# Fitting a minibinder to an acorn worm fatty acid-binding protein

The target is fatty acid-binding protein 1, liver-like, from the acorn worm Ptychodera flava. Proteins of this family typically carry lipids inside a β-barrel capped by two short helices.

The site spans the target's helices, strands and connecting loops. Much of it is hydrophobic, with charged side chains mixed in. The binder is an 87-residue minibinder that meets it with three helices and the loop between helices 2 and 3. All structures and binding effects here come from computer modelling, and none has been measured.

Target sequence: MSYEGKWKFEKSENLEKFLVAIGIAADKAKGADAVESVVENCKMGDTFCIKTTAGSKVKEQKFKMGEPFELELPMIGVKDTVVASVSANTLTIKSTTDLAVTETREVKGDTMVVTVSKPGVDVVAKRYLKRV

Starting binder: QSFESEKELEKYEKILEMFLNILDELDKKKKNKKKKKKKKGKKKDKDDKAADIFFELLDSPFGLLRIILLVRSIQRLKEEIEREKQQ

In silico complex, binder last:
């Protein structure tokens, strides 16, 4: 219940440092905080859905808890396999491969805190979204 | 990792070129504190396309995970190309 709804990006912490640490140009990393996006979370039966809207473009990812699903890079035809789980107000997405990334989405009242971490990177990226 | 067909190789080469523009910008950032210089001779549209792809991924569901996957994929492709050149 608390997961569902519309969430608007508010701010980031350590995002630039994290992106630089994984090899992204710093000027590209600075621009990441300027993106105004709306995230809509929904549930259709046992299928979860995350929709992102940036300007006029809408992108969607569907998944089920505990069931592996793929995150694709359509431009190069590669993918990673991840598994989602939920406990209390926290959604966790973990890579099942040697990519070894973890994303959490924790709902705290009207704020969703998204974290991303990777072994070997000392910085944890955070993004804050507000319920709208 | 080996390429399966000429079509797949051409696809990866185009994507590698686009992301070499990203790596070039990273290298320029480390070296340039005063001003930047366009000596490549081509238009900056390739740099704009790489930036557009980066931000398009970032705005996708789980976008940061997709970007991490992209960076790792580029690193592996570069390593494989280097190994093939050593042969």

Each mutant is built from the best design so far and compared with it.

## Helices 1 and 2 along the target's strands and loop

The first mutant combines I53→R and D59→L in binder helix 2, and predicted binding stays about the same. I53 rests against the target's M75, which arginine only grazes. D59 makes a backbone hydrogen bond to the target's T52 and touches A54; leucine keeps only the A54 contact. These interactions may be dispensable, or the swaps may offset each other. The starting design stays.

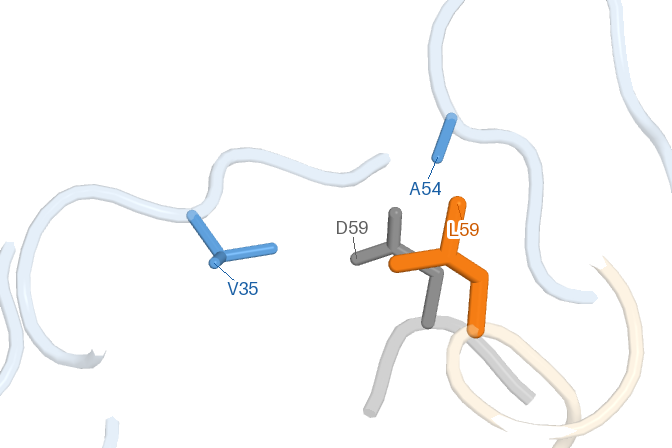
D59→L near the target's V35 and A54, with the old side chain in gray, the new one in orange and target residues in blue. The close-ups each come from a single predicted structure, whose polar contacts are dashed; only those that persist from model to model count as bonds in the text.

Next comes Y12→G in helix 1, which is expected to make little difference. The tyrosine ring lies against the target's loop residue I76, while glycine has no side chain to reach it. That contact apparently contributes little at this stage, and the swap is not kept.

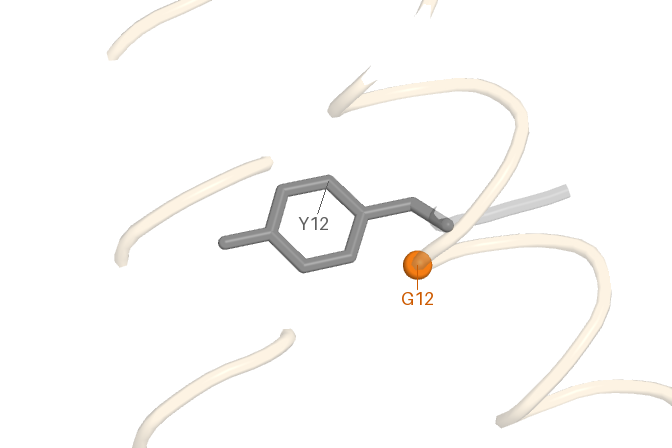
Y12→G, with the old binder overlaid on the new pose and no target residue near enough to draw.

One helical turn along, I15→L also leaves the modelled interface about as good as before. Isoleucine touches the target's M75, and leucine reaches both M75 and I76. Elsewhere, binder Y12 picks up the target's V78 and binder S60 meets K59. A longer set of contacts need not mean better predicted binding, and isoleucine remains.

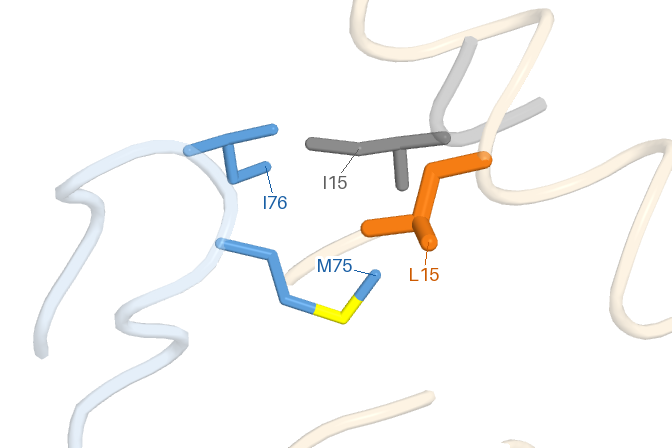
I15→L beside the target's M75 and I76, with the old binder overlaid on the new pose.

## Helix 3 and the polar residues it faces

With Y12→D in helix 1 and R66→L and R76→Q in helix 3, the modelled interface deteriorates. R66 hydrogen-bonds to the target's Q61 and the backbone of E72, while also lying against L71 and L73. Leucine preserves only the hydrophobic contacts. Q76 loses arginine's salt bridge to the target's D98, and D12 no longer holds I76.

The binder also settles in a different position, bringing its own D27 close to the target's like-charged D27. Since glycine was tolerated at position 12, the lost polar bonds are plausible culprits, though the new aspartate could contribute too. The mutant is dropped.

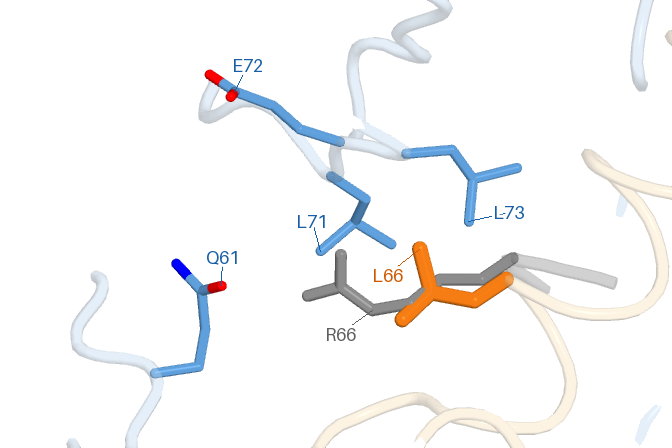
R66→L among the target's Q61, L71, E72 and L73.

Pairing D59→A in helix 2 with L65→H in helix 3 is predicted to boost binding. L65 sits against the target's L71, V101, E103 and V116. Histidine retains L71 and V101 and adds a hydrogen bond to the target's D80. Its ring offers both a flat surface and polar nitrogens, which may suit this partly acidic pocket better than leucine does.

A59 only brushes the target's T52 and A54, and binder R72 loses its salt bridge to D98. The histidine is an appealing explanation, but neither swap is tested alone. Both are carried forward in the new best design so far.

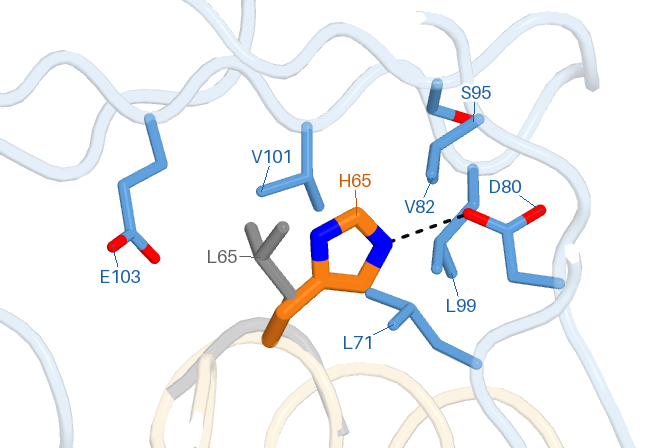
L65→H surrounded by the target's L71, D80, V82, S95, L99, V101 and E103.

The following mutant takes one swap in each helix, Y12→W, K49→M and R76→K, with no clear change in predicted binding. Tryptophan covers the same target residues as tyrosine, I76 and V78. Position 49 makes no lasting contact with either side chain, and lysine preserves the salt bridge to D98. Binder R72 regains its own bridge to D98, without evident benefit. The mutant is set aside.

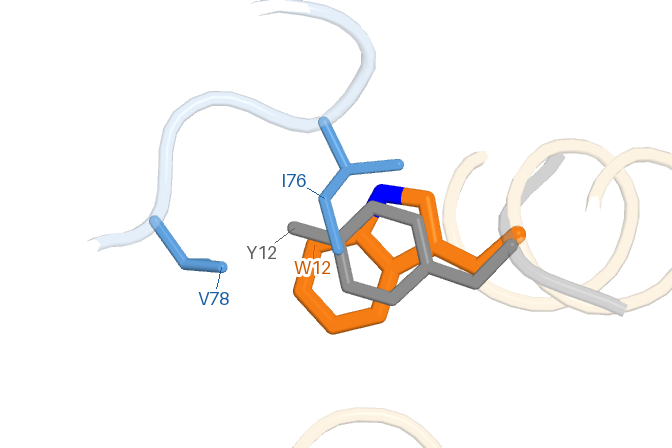
Y12→W next to the target's I76 and V78.

## The target's helices and the binder's loop

L20→A, in binder helix 1, is expected neither to help nor to hurt. Leucine touches the target's I24 and K28, whereas the shorter alanine reaches only K28. Binder L16 now meets I24, which may make up for the loss, although binder V71 lets go of it. Leucine stays.

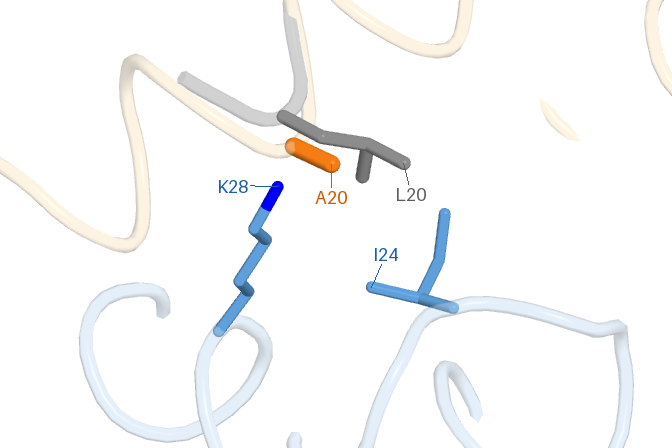
L20→A by the target's I24 and K28.

Together, F55→L in helix 2, F62→I in the loop and L70→K in helix 3 make a far poorer predicted binder. The mutant cannot be placed reliably on the target, so only the old contacts offer clues. F62 fills a pocket formed by the target's I50, Q61, F63, F69, L71, I93 and E103, and the smaller, branched isoleucine probably cannot fill it as well.

F55 lies over the target's A54 and K57, while L70 is at the fringe of L73 and I76, where lysine would put a charge beside hydrophobic side chains. Any of the three swaps could be responsible, and none is kept.

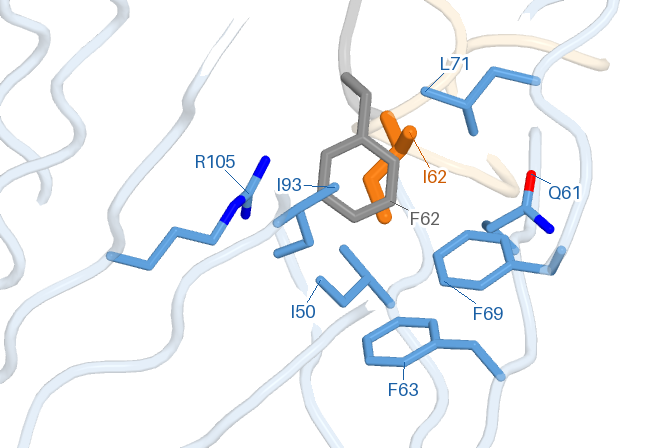
F62→I, with the mutant overlaid on the earlier design's pose, among the target's I50, Q61, F63, F69, L71, I93 and R105.

## Around the target's D98 and L99

Y12→W and R76→K return, now alongside R72→H in helix 3, and the modelled interface improves. W12 again lies against the target's I76 and V78, and K76 again pairs with D98. R72 was touching L99; histidine keeps that contact and adds a hydrogen bond to D98.

The other two swaps made no difference when combined with K49→M, which points toward H72, perhaps because its compact polar ring fits well beside D98 and L99. It is never tested alone, however, and its hydrogen bond does not persist in every later structure. All three swaps enter the best design so far.

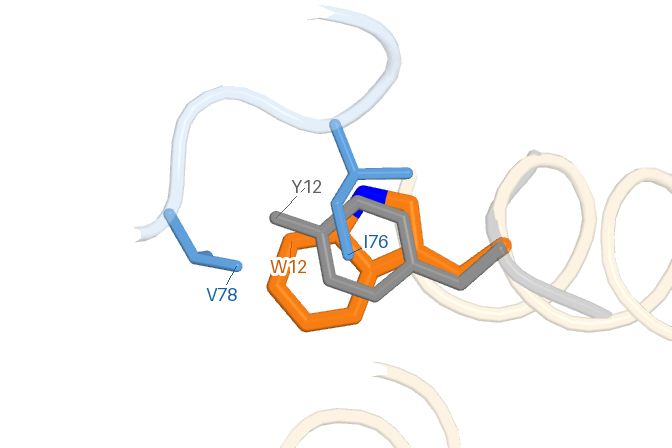
Y12→W against the target's I76 and V78.

D52→E in helix 2 plus I68→L in helix 3 gives a comparable predicted binder. D52 forms a salt bridge with the target's K57, while the longer glutamate touches M75 instead. At position 68, leucine keeps the target's F18 and V101 but trades L99 for I22. Both swaps preserve side-chain chemistry and seem to exchange one contact for another. Neither is retained.

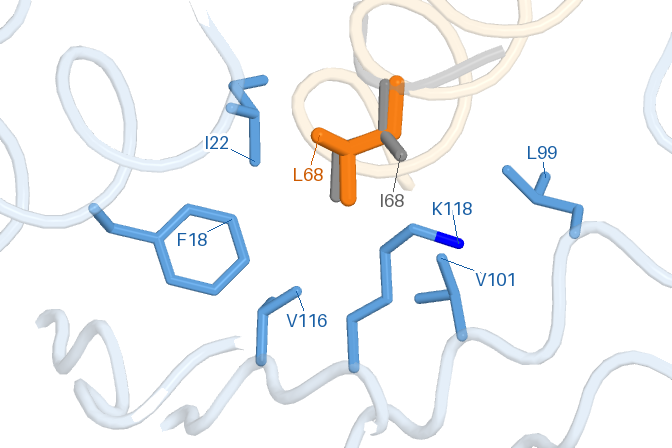
I68→L amid the target's F18, I22, L99, V101, V116 and K118.

## The edges of the interface

In the binder's loop, S60→A has no appreciable effect on predicted binding. Serine and alanine both just skim the target's T52 and K59, so the hydroxyl appears unnecessary. Neighboring binder A59 gains a backbone hydrogen bond to T52, but the design does not advance, and serine stays.

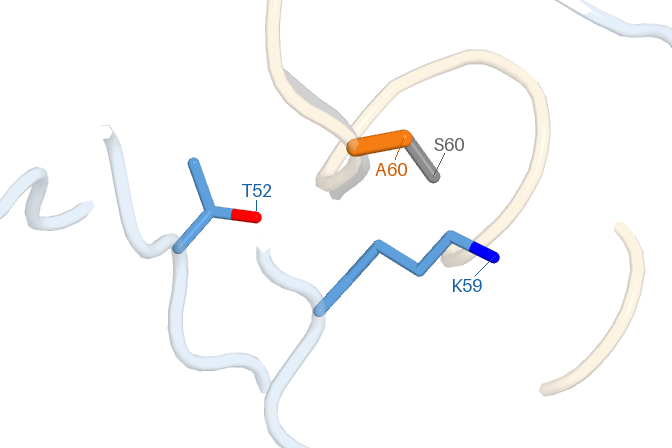
S60→A near the target's T52 and K59.

A mutant with E10→K and L26→A in helix 1 and I67→L in helix 3 leaves the modelled interface about level. Position 10 stays clear of the target with either charge. L26 has only glancing contact with the target's A34 and V35, and alanine still skims A34. Both side chains at position 67 sit at the edge of L19 and I24. These marginal positions seem tolerant, and the swaps are not carried forward.

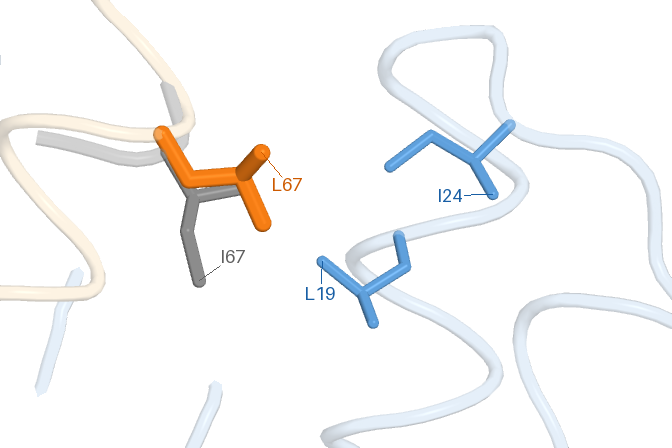
I67→L alongside the target's L19 and I24.

## Back at the target's M75 and K59

I15→V, which trims one carbon from a helix 1 side chain, is expected to help. Isoleucine touches the target's M75, and valine touches both M75 and I76. Binder W12 also gains a hydrogen bond to the backbone of I76, and contacts farther along helix 1 rearrange around the target's K28 and G31.

Leucine reached I76 too, in an earlier design and without benefit, so that contact alone is an unlikely explanation. The smaller valine may instead let the helix settle where W12 can make its bond. This mutant becomes the best design so far.

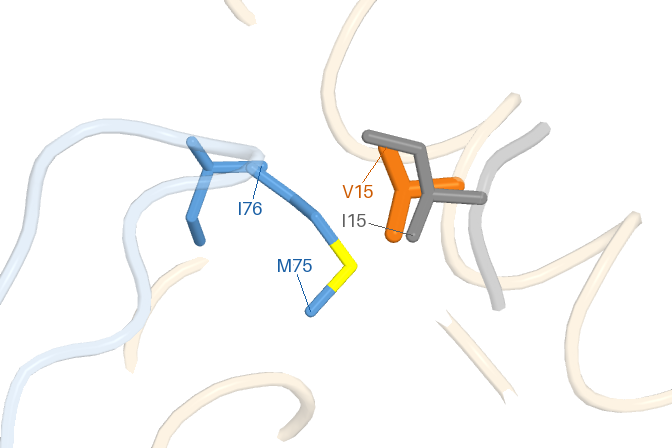
I15→V beside the target's M75 and I76.

In helix 2, E56→N is predicted to diminish binding. Glutamate forms a salt bridge with the target's K59 and leans on M75. The shorter, neutral asparagine loses both and touches P74 instead. Charge and reach probably matter here, especially as the binder's own positive R66 also sits near K59. Glutamate is retained.

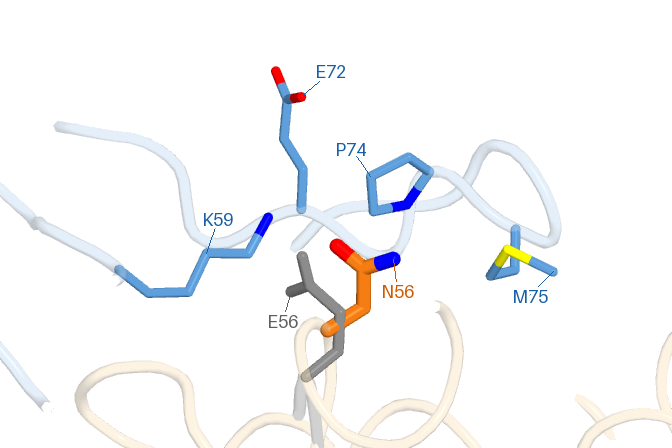
E56→N near the target's K59, E72, P74 and M75.

M18→Y in helix 1 is expected to hurt. Neither side chain makes sustained contact with the target. There are small changes elsewhere, including binder L26 leaving the target's G31 and binder L70 leaving I76, but the contacts do not clearly explain the result. Methionine stays.

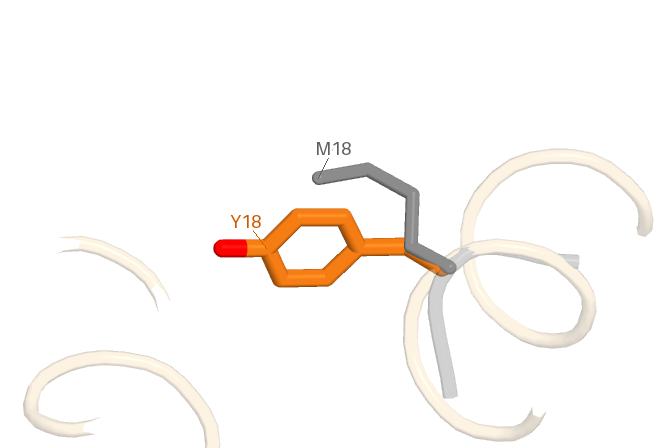
M18→Y, with no target residue near enough to draw.

Combining L26→A in helix 1, F54→L in helix 2 and R66→K in helix 3 yields a poorer predicted binder. A26 weakens the contact with the target's G31, and L54 loses phenylalanine's contact with V35. K66 gives up arginine's hydrogen bond to the E72 backbone and its contact with L73, yet remains near the like-charged K59.

L26→A was tolerated in an earlier mutant, so suspicion falls more on the other two swaps, whose effects cannot be separated. The mutant is dropped.

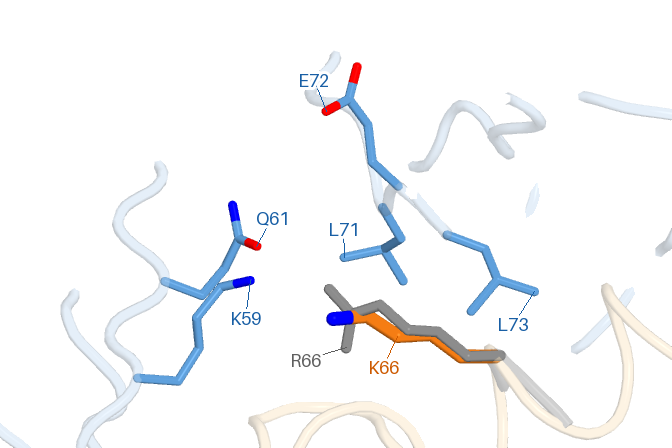
R66→K among the target's K59, Q61, L71, E72 and L73.

## What the target wants from a binder

The best design overall carries Y12→W, I15→V, D59→A, L65→H, R72→H and R76→K. It is a far better predicted binder than the starting design, with a confidently modelled interface.

Final binder: QSFESEKELEKWEKVLEMFLNILDELDKKKKNKKKKKKKKGKKKDKDDKAADIFFELLASPFGLHRIILLVHSIQKLKEEIEREKQQ

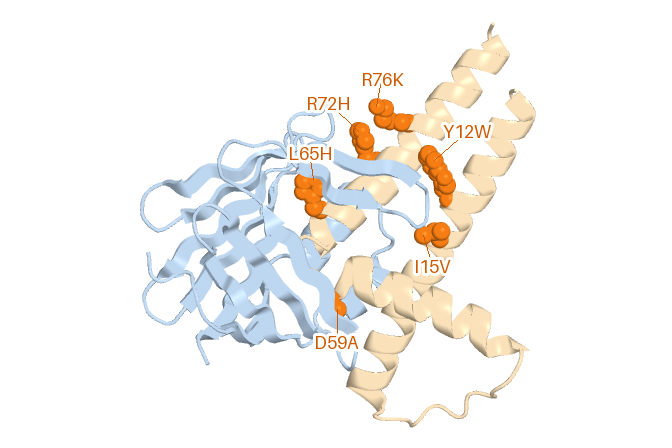
The final complex, with the target in pale blue, the binder in pale orange and side chains that differ from the start as orange spheres.

The predictions favor a hydrophobic center built from the binder's loop and helix 3. P61 and the aromatic F62 sit against the target's strands, while L64, I68 and L69 cover target residues including F18, V78, L99 and V101. In helix 1, a small branched V15, with W12 nearby, suits the target's M75 and I76.

They also favor polar side chains where the target offers partners. The clearest single case is an acidic E56 facing the target's K59. Support from combined swaps extends to H65 beside D80, H72 and a positive residue at 76 near D98, and R66 reaching the E72 backbone.

The predictions argue against asparagine at binder position 56 and tyrosine at 18. They also suggest caution about replacing R66, shrinking F54, F55 or F62, or putting a charge at 70, although each of those changes was tested only alongside others. Peripheral binder positions such as 10, 49, 60 and 67 appear to leave more freedom.